A phenylalanine on a short helix was the landmark of one surface of an archaeal PRC-barrel domain-containing protein, the target of this nanobody design. The loops around it mixed nonpolar side chains with charged ones.

The target had this sequence: MVPTTFGRELLGRDVVDASNDKLGTMADFCVDMDTGSIVSLLVVIDQGIDPKFLPWPTSEGLLSVPVSEVAKIGSAIQLTR

The nanobody (VHH) started as: QVQLQESGGGLVQPGGSLRLSCAASGFTSSVLYSNWVRQAPGEGREWVSSIRWSSGSTYYADSVKGRFTIARDNVKNTLYLLMDSLKSDDTAVYYCARLEKYDSDTGRFKQSWGQGTQVTVSS

Folding the sequences together gives this model.
């Protein structure tokens, strides 16, 4: 059985890339309404970064990071790249 | 400070190909992402493609996937965009954009734009 947590426990966590550079803060989930699966994390981008410089699209003004990009969820949400 | 200069734009017929280059000169820091962003007349800037400089991982907008290829040359410090199967909708000024880590302790980033190169796809 894999570790699980409540979705609300992830809100507000730092989102960092593979080099431990902070990209932003976890704000919301994007859910597939047909399956109930979480398909992406919605991230408030750090004020110093224009989202046009990052490889993921925005949705509702938030950076939309596919869940497949997540390497590990700990005190920060670490991306694979 | 880094200076970015795009080249390789021009006029091409639908179905044609172009290769854009973006040469970086001046002082640079640790490069995180290099990007192509385009702007059609009267429109906002639209993200096209990115490459993670360290790993070479590539990313593409759905509108260009399968037709465009981003690449980098670490030795020449140059970013490329190979554009095939060009359509009139690809007409735009293409900018390279670079995200660098300026100071790892403060987390500050340096974001640099090039001057742009015009790509026109016209029948």

Nothing was measured at the bench: all structures and all effects on binding were computed predictions. Residues were numbered sequentially along each chain, with no antibody scheme. Each variant was built on, and compared with, the best design so far, called the template. The first template was the starting nanobody, which had no reliably predicted position on the target.

The first swap, arginine 98 to tyrosine in the binder's CDR3, gave a predicted loss. It replaced a flexible, positively charged side chain with a neutral aromatic ring. Neither version could be placed reliably on the target, so no contact explained the result, and Arg98 stayed.

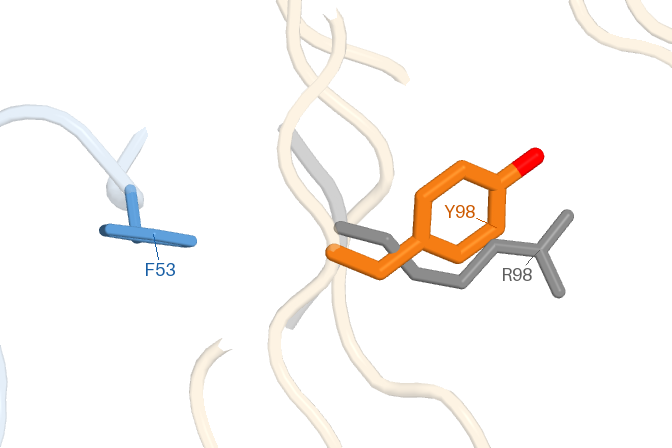
Binder arginine 98 to tyrosine is shown with target Phe53, with the old side chain gray, the new one orange and target residues blue, as in all close-ups. Each close-up shows one of several predicted models, with close polar atoms joined by dashes; a bond that most other predictions lack is treated as absent in the text.

Serine 112 to methionine, also in CDR3, was predicted to be tolerated, with no real change in binding. A long nonpolar side chain in place of a small polar one left the binding mode uncertain, and the template kept its serine.

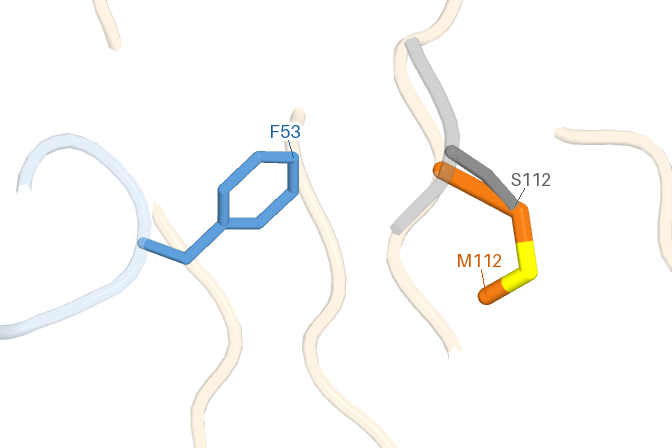
Binder serine 112 to methionine is shown with target Phe53.

In CDR1, tyrosine 33 to tryptophan was expected to hurt. The position remained aromatic but lost its hydroxyl and became bulkier. Without a dependable complex, neither difference could be singled out, and the swap was dropped.

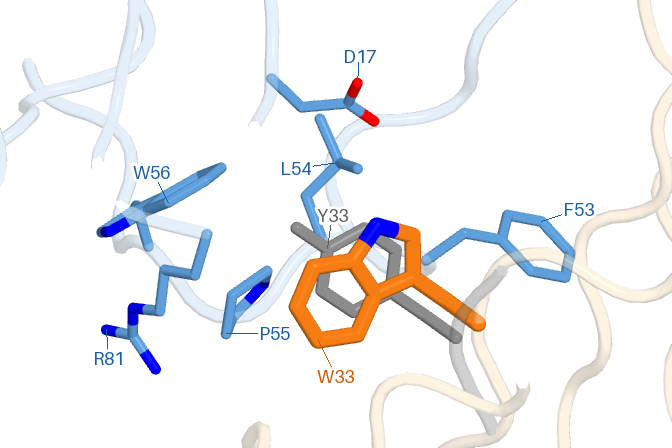
Binder tyrosine 33 to tryptophan appears with target Asp17, Phe53, Leu54, Pro55, Trp56 and Arg81.

A variant carrying glutamine 111 to arginine in CDR3 was predicted to bind more weakly. The swap added length and positive charge, but its surroundings on the target were too uncertain to interpret. The template was unchanged.

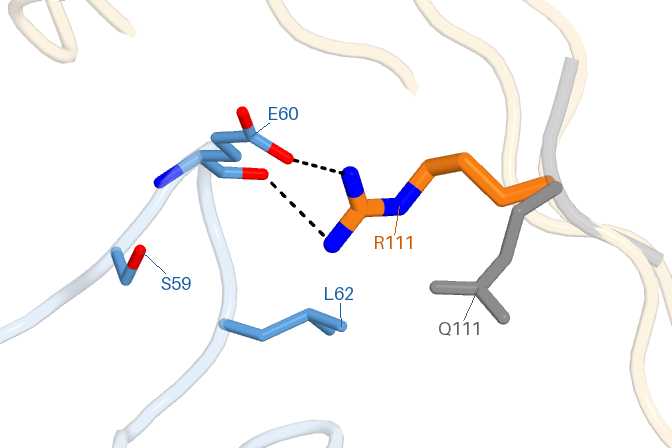
Binder glutamine 111 to arginine is drawn with target Ser59, Glu60 and Leu62, with the old binder superimposed on the new pose.

Two CDR2 swaps came together, arginine 52 to tyrosine and tyrosine 59 to histidine, and the pair was predicted to be damaging. One removed a charge and the other shrank an aromatic ring. Their effects could not be separated, and neither was kept.

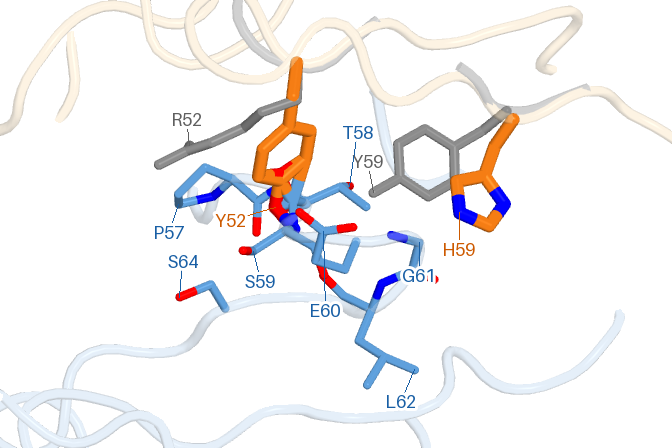
Binder arginine 52 to tyrosine and tyrosine 59 to histidine appear with target Pro57 through Leu62 and Ser64, with the old binder overlaid on the new pose.

Arginine 52 to serine, made alone, brought a predicted loss. This suggested that the arginine's reach or charge was useful, although no trustworthy structure identified a partner for it. The binder retained Arg52.

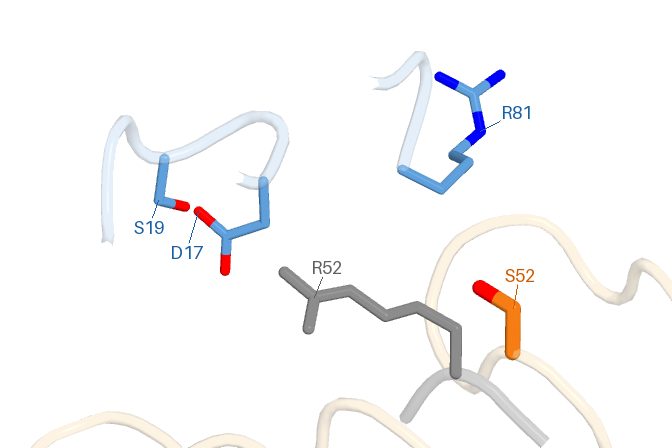
Binder arginine 52 to serine is shown with target Asp17, Ser19 and Arg81.

Serine 30 to asparagine in CDR1 left predicted binding about the same. Exchanging one small polar side chain for another did not settle the nanobody on the target, and the swap was not carried forward.

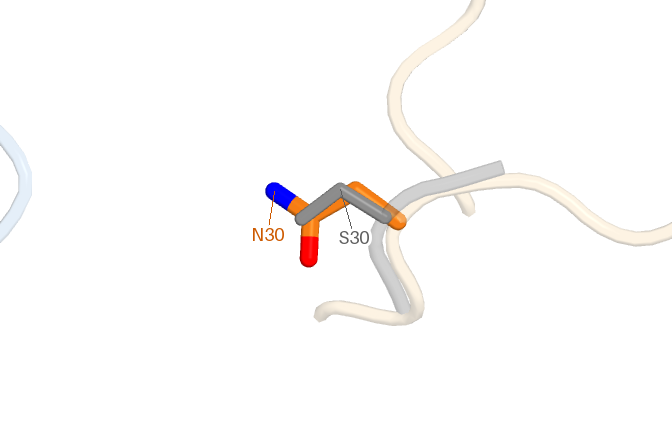
Binder serine 30 to asparagine is shown with no target residue close enough to draw.

Tyrosine 59 to aspartate was expected to hurt. CDR2 gave up a broad ring for a short, negatively charged side chain that is costly to bury. The modelled complex was too doubtful to show whether that mattered, and the tyrosine stayed.

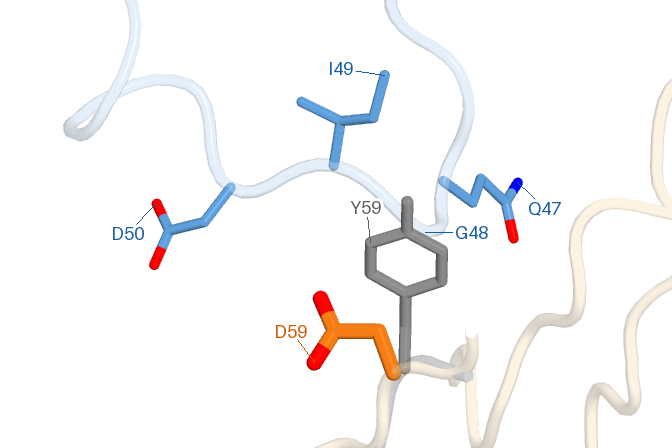
Binder tyrosine 59 to aspartate appears with target Gln47, Gly48, Ile49 and Asp50, with the old binder overlaid on the new pose.

Tyrosine 59 to phenylalanine, combined with alanine 97 to arginine at the base of CDR3, produced a predicted loss. The first swap removed only a hydroxyl, while the second put a long charged chain where a methyl group had been. Either could have been responsible, and both were discarded.

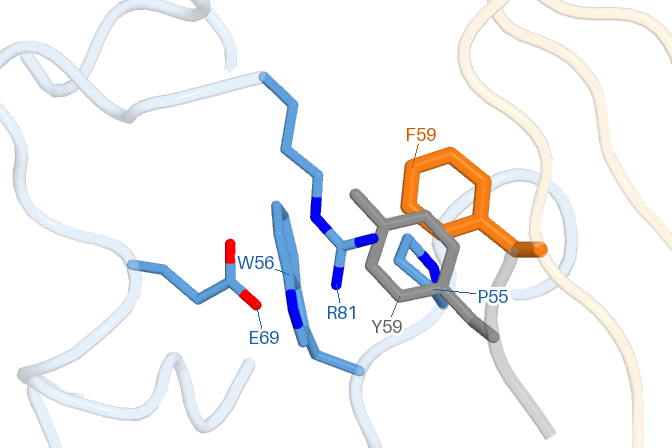
Binder tyrosine 59 to phenylalanine is drawn with target Pro55, Trp56, Glu69 and Arg81.

With serine 57 to valine in CDR2 and glutamine 111 to tyrosine in CDR3, the nanobody was predicted to bind more weakly. Both swaps added bulk and nonpolar surface, yet no definite interface emerged. The pair was set aside, with neither swap individually to blame on this evidence.

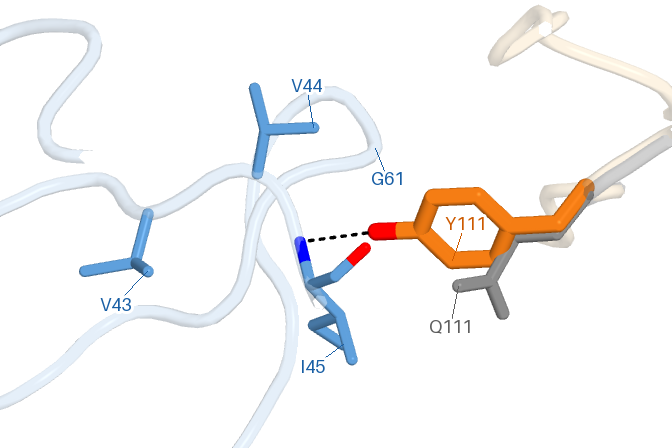
Binder glutamine 111 to tyrosine appears with target Val43, Val44, Ile45 and Gly61, with the old binder superimposed on the new pose.

Arginine 98 to lysine was predicted to be damaging. Because lysine preserved the charge, and tyrosine had also fared poorly here, arginine's particular shape or hydrogen bonding may have mattered. No reliable contacts supported that inference, but Arg98 remained in the binder.

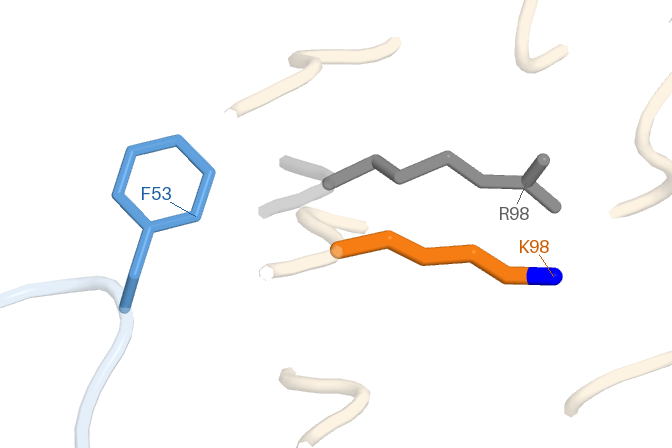
Binder arginine 98 to lysine is shown with target Phe53.

Tyrosine 59 to lysine gave a predicted loss and was dropped. Both a negative and a positive side chain had now done worse than tyrosine, hinting that the position suited an uncharged ring. The binder's placement was still unresolved.

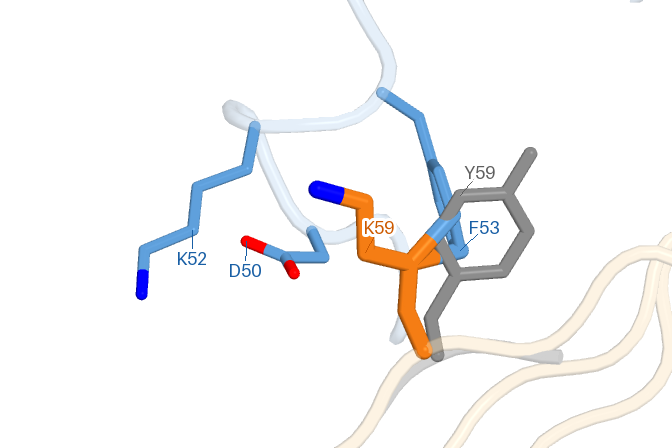
Binder tyrosine 59 to lysine is drawn with target Asp50, Lys52 and Phe53, with the old binder overlaid on the new pose.

Serine 57 to alanine in CDR2 and phenylalanine 109 to histidine in CDR3 together gave a predicted gain. For the first time, the nanobody took up a well-defined position. Its Ala57 rested against target Arg81, and its His109 lay against target Ile49.

A methyl group can pack along an arginine side chain, and histidine offers isoleucine a flat face while keeping polar edges. Both contacts were therefore chemically reasonable, but neither swap could be credited alone. This variant became the template.

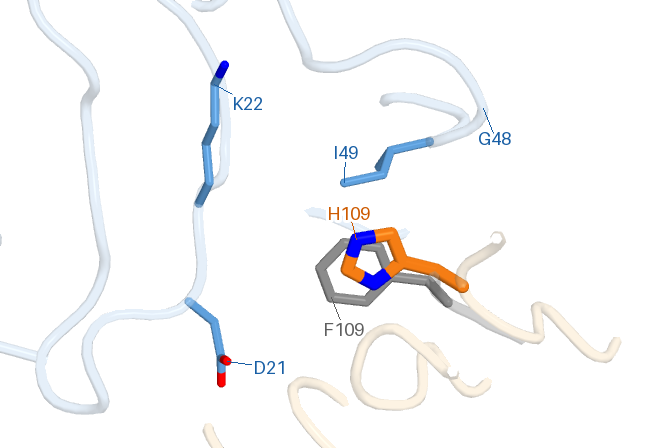
Binder phenylalanine 109 to histidine is shown with target Asp21, Lys22, Gly48 and Ile49.

Asparagine 35 to alanine in CDR1 caused a large predicted loss. In the template, Asn35 had packed against target Phe53, the helical phenylalanine, and formed a hydrogen bond to its backbone. With alanine, the whole nanobody lost its defined position.

Alanine's side chain is shorter and cannot form hydrogen bonds. Since a bond to the backbone demands a particular distance and angle, the asparagine probably helped hold the two proteins in register. It was retained.

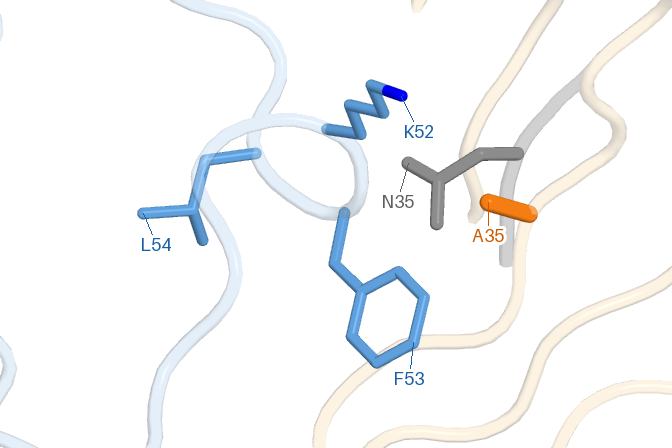
Binder asparagine 35 to alanine appears with target Lys52, Phe53 and Leu54.

Histidine 109 to tyrosine yielded a variant predicted to bind much more tightly. The histidine had simply leaned on target Ile49, whereas the tyrosine kept that contact and added a hydrogen bond to target Gln47. Elsewhere, the binder's framework residue Trp47 came to rest against target Trp56 and Pro57.

Tyrosine combines a ring for packing with a polar tip, which the original phenylalanine lacked and which reaches farther than histidine's nitrogens. That combination may have seated the whole binder better, as the new framework contacts suggested. Tyr109 entered the template.

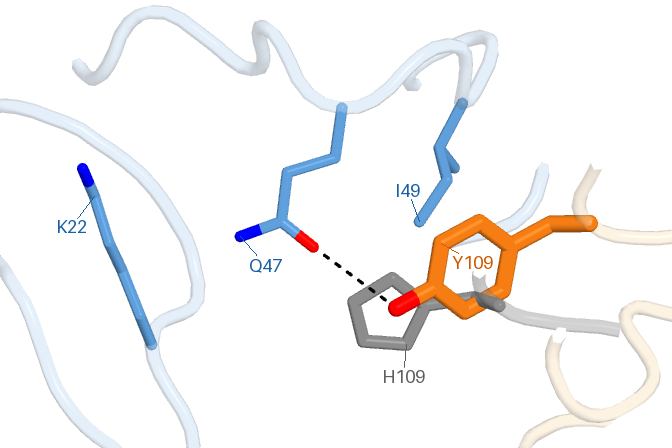
Binder histidine 109 to tyrosine is drawn with target Lys22, Gln47 and Ile49.

Serine 30 to asparagine, repeated on this template, was predicted to be neutral. Neither side chain made a lasting contact with the target, which plausibly explained the indifference even though the residue belonged to CDR1. The serine stayed.

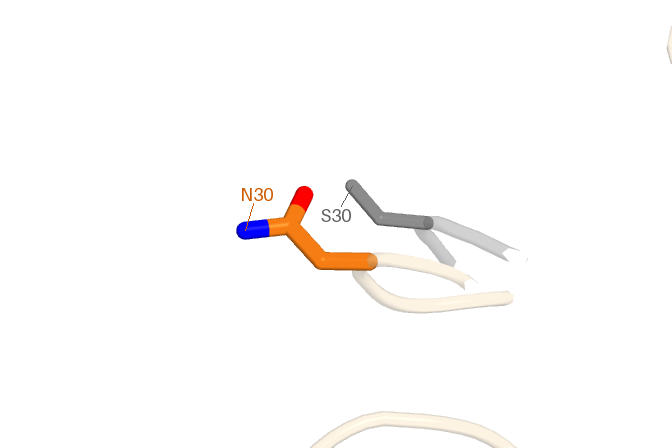
Binder serine 30 to asparagine appears without target residues, none being near enough to draw.

Glutamine 111 to glycine was predicted to be advantageous. The glutamine had formed hydrogen bonds to the backbone of target Gly48 and Asp50 and had packed against target Ile49 and Phe53. Glycine only grazed the latter two, and binder Tyr109 also lost its bond to target Gln47.

The gains appeared in CDR1. Binder Leu32 now met target Asp21, while binder Tyr33 formed a hydrogen bond to target Asp17 and packed against target Leu23. Removing the side chain, or freeing the backbone, may have let the nanobody settle closer on that side. This reading fitted the earlier predicted losses with bulkier arginine and tyrosine at position 111, although those arose on another template and the tyrosine came with a second swap. Gly111 was carried forward.

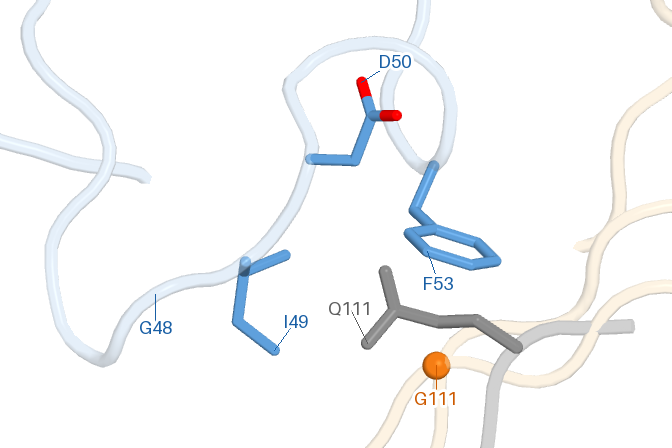
Binder glutamine 111 to glycine is shown with target Gly48, Ile49, Asp50 and Phe53.

Tyrosine 33 to phenylalanine was expected to hurt severely. The ring still lay against target Leu54 and Pro55, but the hydrogen bond to target Asp17 and the packing against target Leu23 disappeared. The disturbance spread: binder Arg52 lost its salt bridge with target Asp21, though it gained packing against Asp17, and binder Leu99 parted from target Leu54.

Only a hydroxyl had been removed, so its bond to the aspartate probably helped organize this part of the interface. Tryptophan, which also lacks that hydroxyl, had likewise given a predicted loss. The template kept Tyr33.

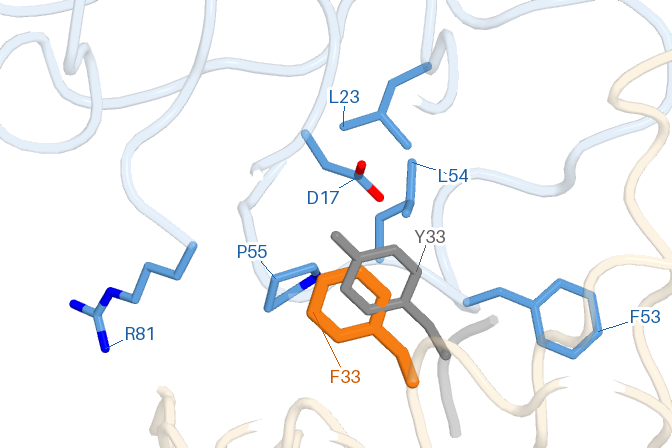
Binder tyrosine 33 to phenylalanine appears with target Asp17, Leu23, Phe53, Leu54, Pro55 and Arg81.

The best design overall thus carried serine 57 to alanine, phenylalanine 109 to tyrosine and glutamine 111 to glycine. It had a well-defined modelled interface and was predicted to bind far more tightly than the starting nanobody.

Its sequence was: QVQLQESGGGLVQPGGSLRLSCAASGFTSSVLYSNWVRQAPGEGREWVSSIRWSSGATYYADSVKGRFTIARDNVKNTLYLLMDSLKSDDTAVYYCARLEKYDSDTGRYKGSWGQGTQVTVSS

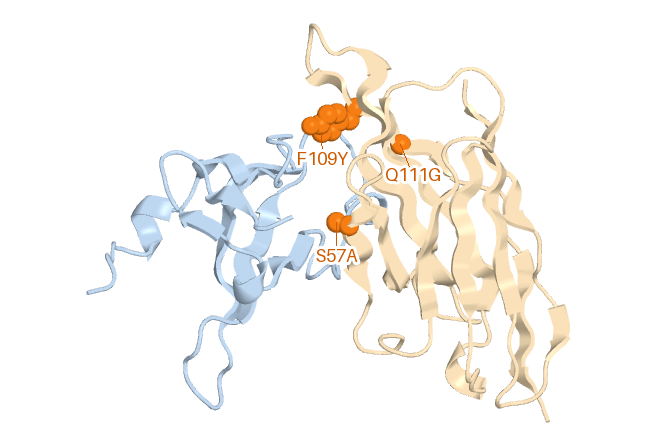
The whole final complex is shown with the target pale blue, the binder pale orange and the side chains that differ from the start as orange spheres.

Taken together, the predictions favored a binder that covered the target's nonpolar stretch around Phe53. Binder Asn35, Ala97, Leu99 and Trp113 gathered around that residue, with Leu99 also reaching target Ile49 and Leu54. Binder Val37 and Trp113 lay against target Lys52, while the rings of binder Trp47 and Tyr59 covered target Pro55 and Trp56. Of these, Val37, Trp47, Leu99 and Trp113 were never varied, so their roles rested on the modelled structure alone.

Beside that patch, the predictions favored positive charges and hydrogen bond donors facing the target's acidic loop. Binder Arg52 formed salt bridges with target Asp17 and Asp21 and a hydrogen bond to target Ser19, and binder Lys101 also paired with Asp21. At another edge, the backbone of binder Thr58 formed a hydrogen bond to target Arg81.

The clearest predicted preferences in the binder were for tyrosine at 33, offering both ring and hydroxyl, asparagine at 35, bonding to the target's backbone, and tyrosine at 109, which ended up against target Ile49 and bonded to the backbone of target Lys22. Glycine was favored at 111, while alanine at 57 was never tested alone. The predictions argued against removing the polar groups at 33 and 35 and, less securely because those variants lacked a reliable structure, against replacing Arg52 or Arg98, placing a charge at 59 or adding bulk at 111.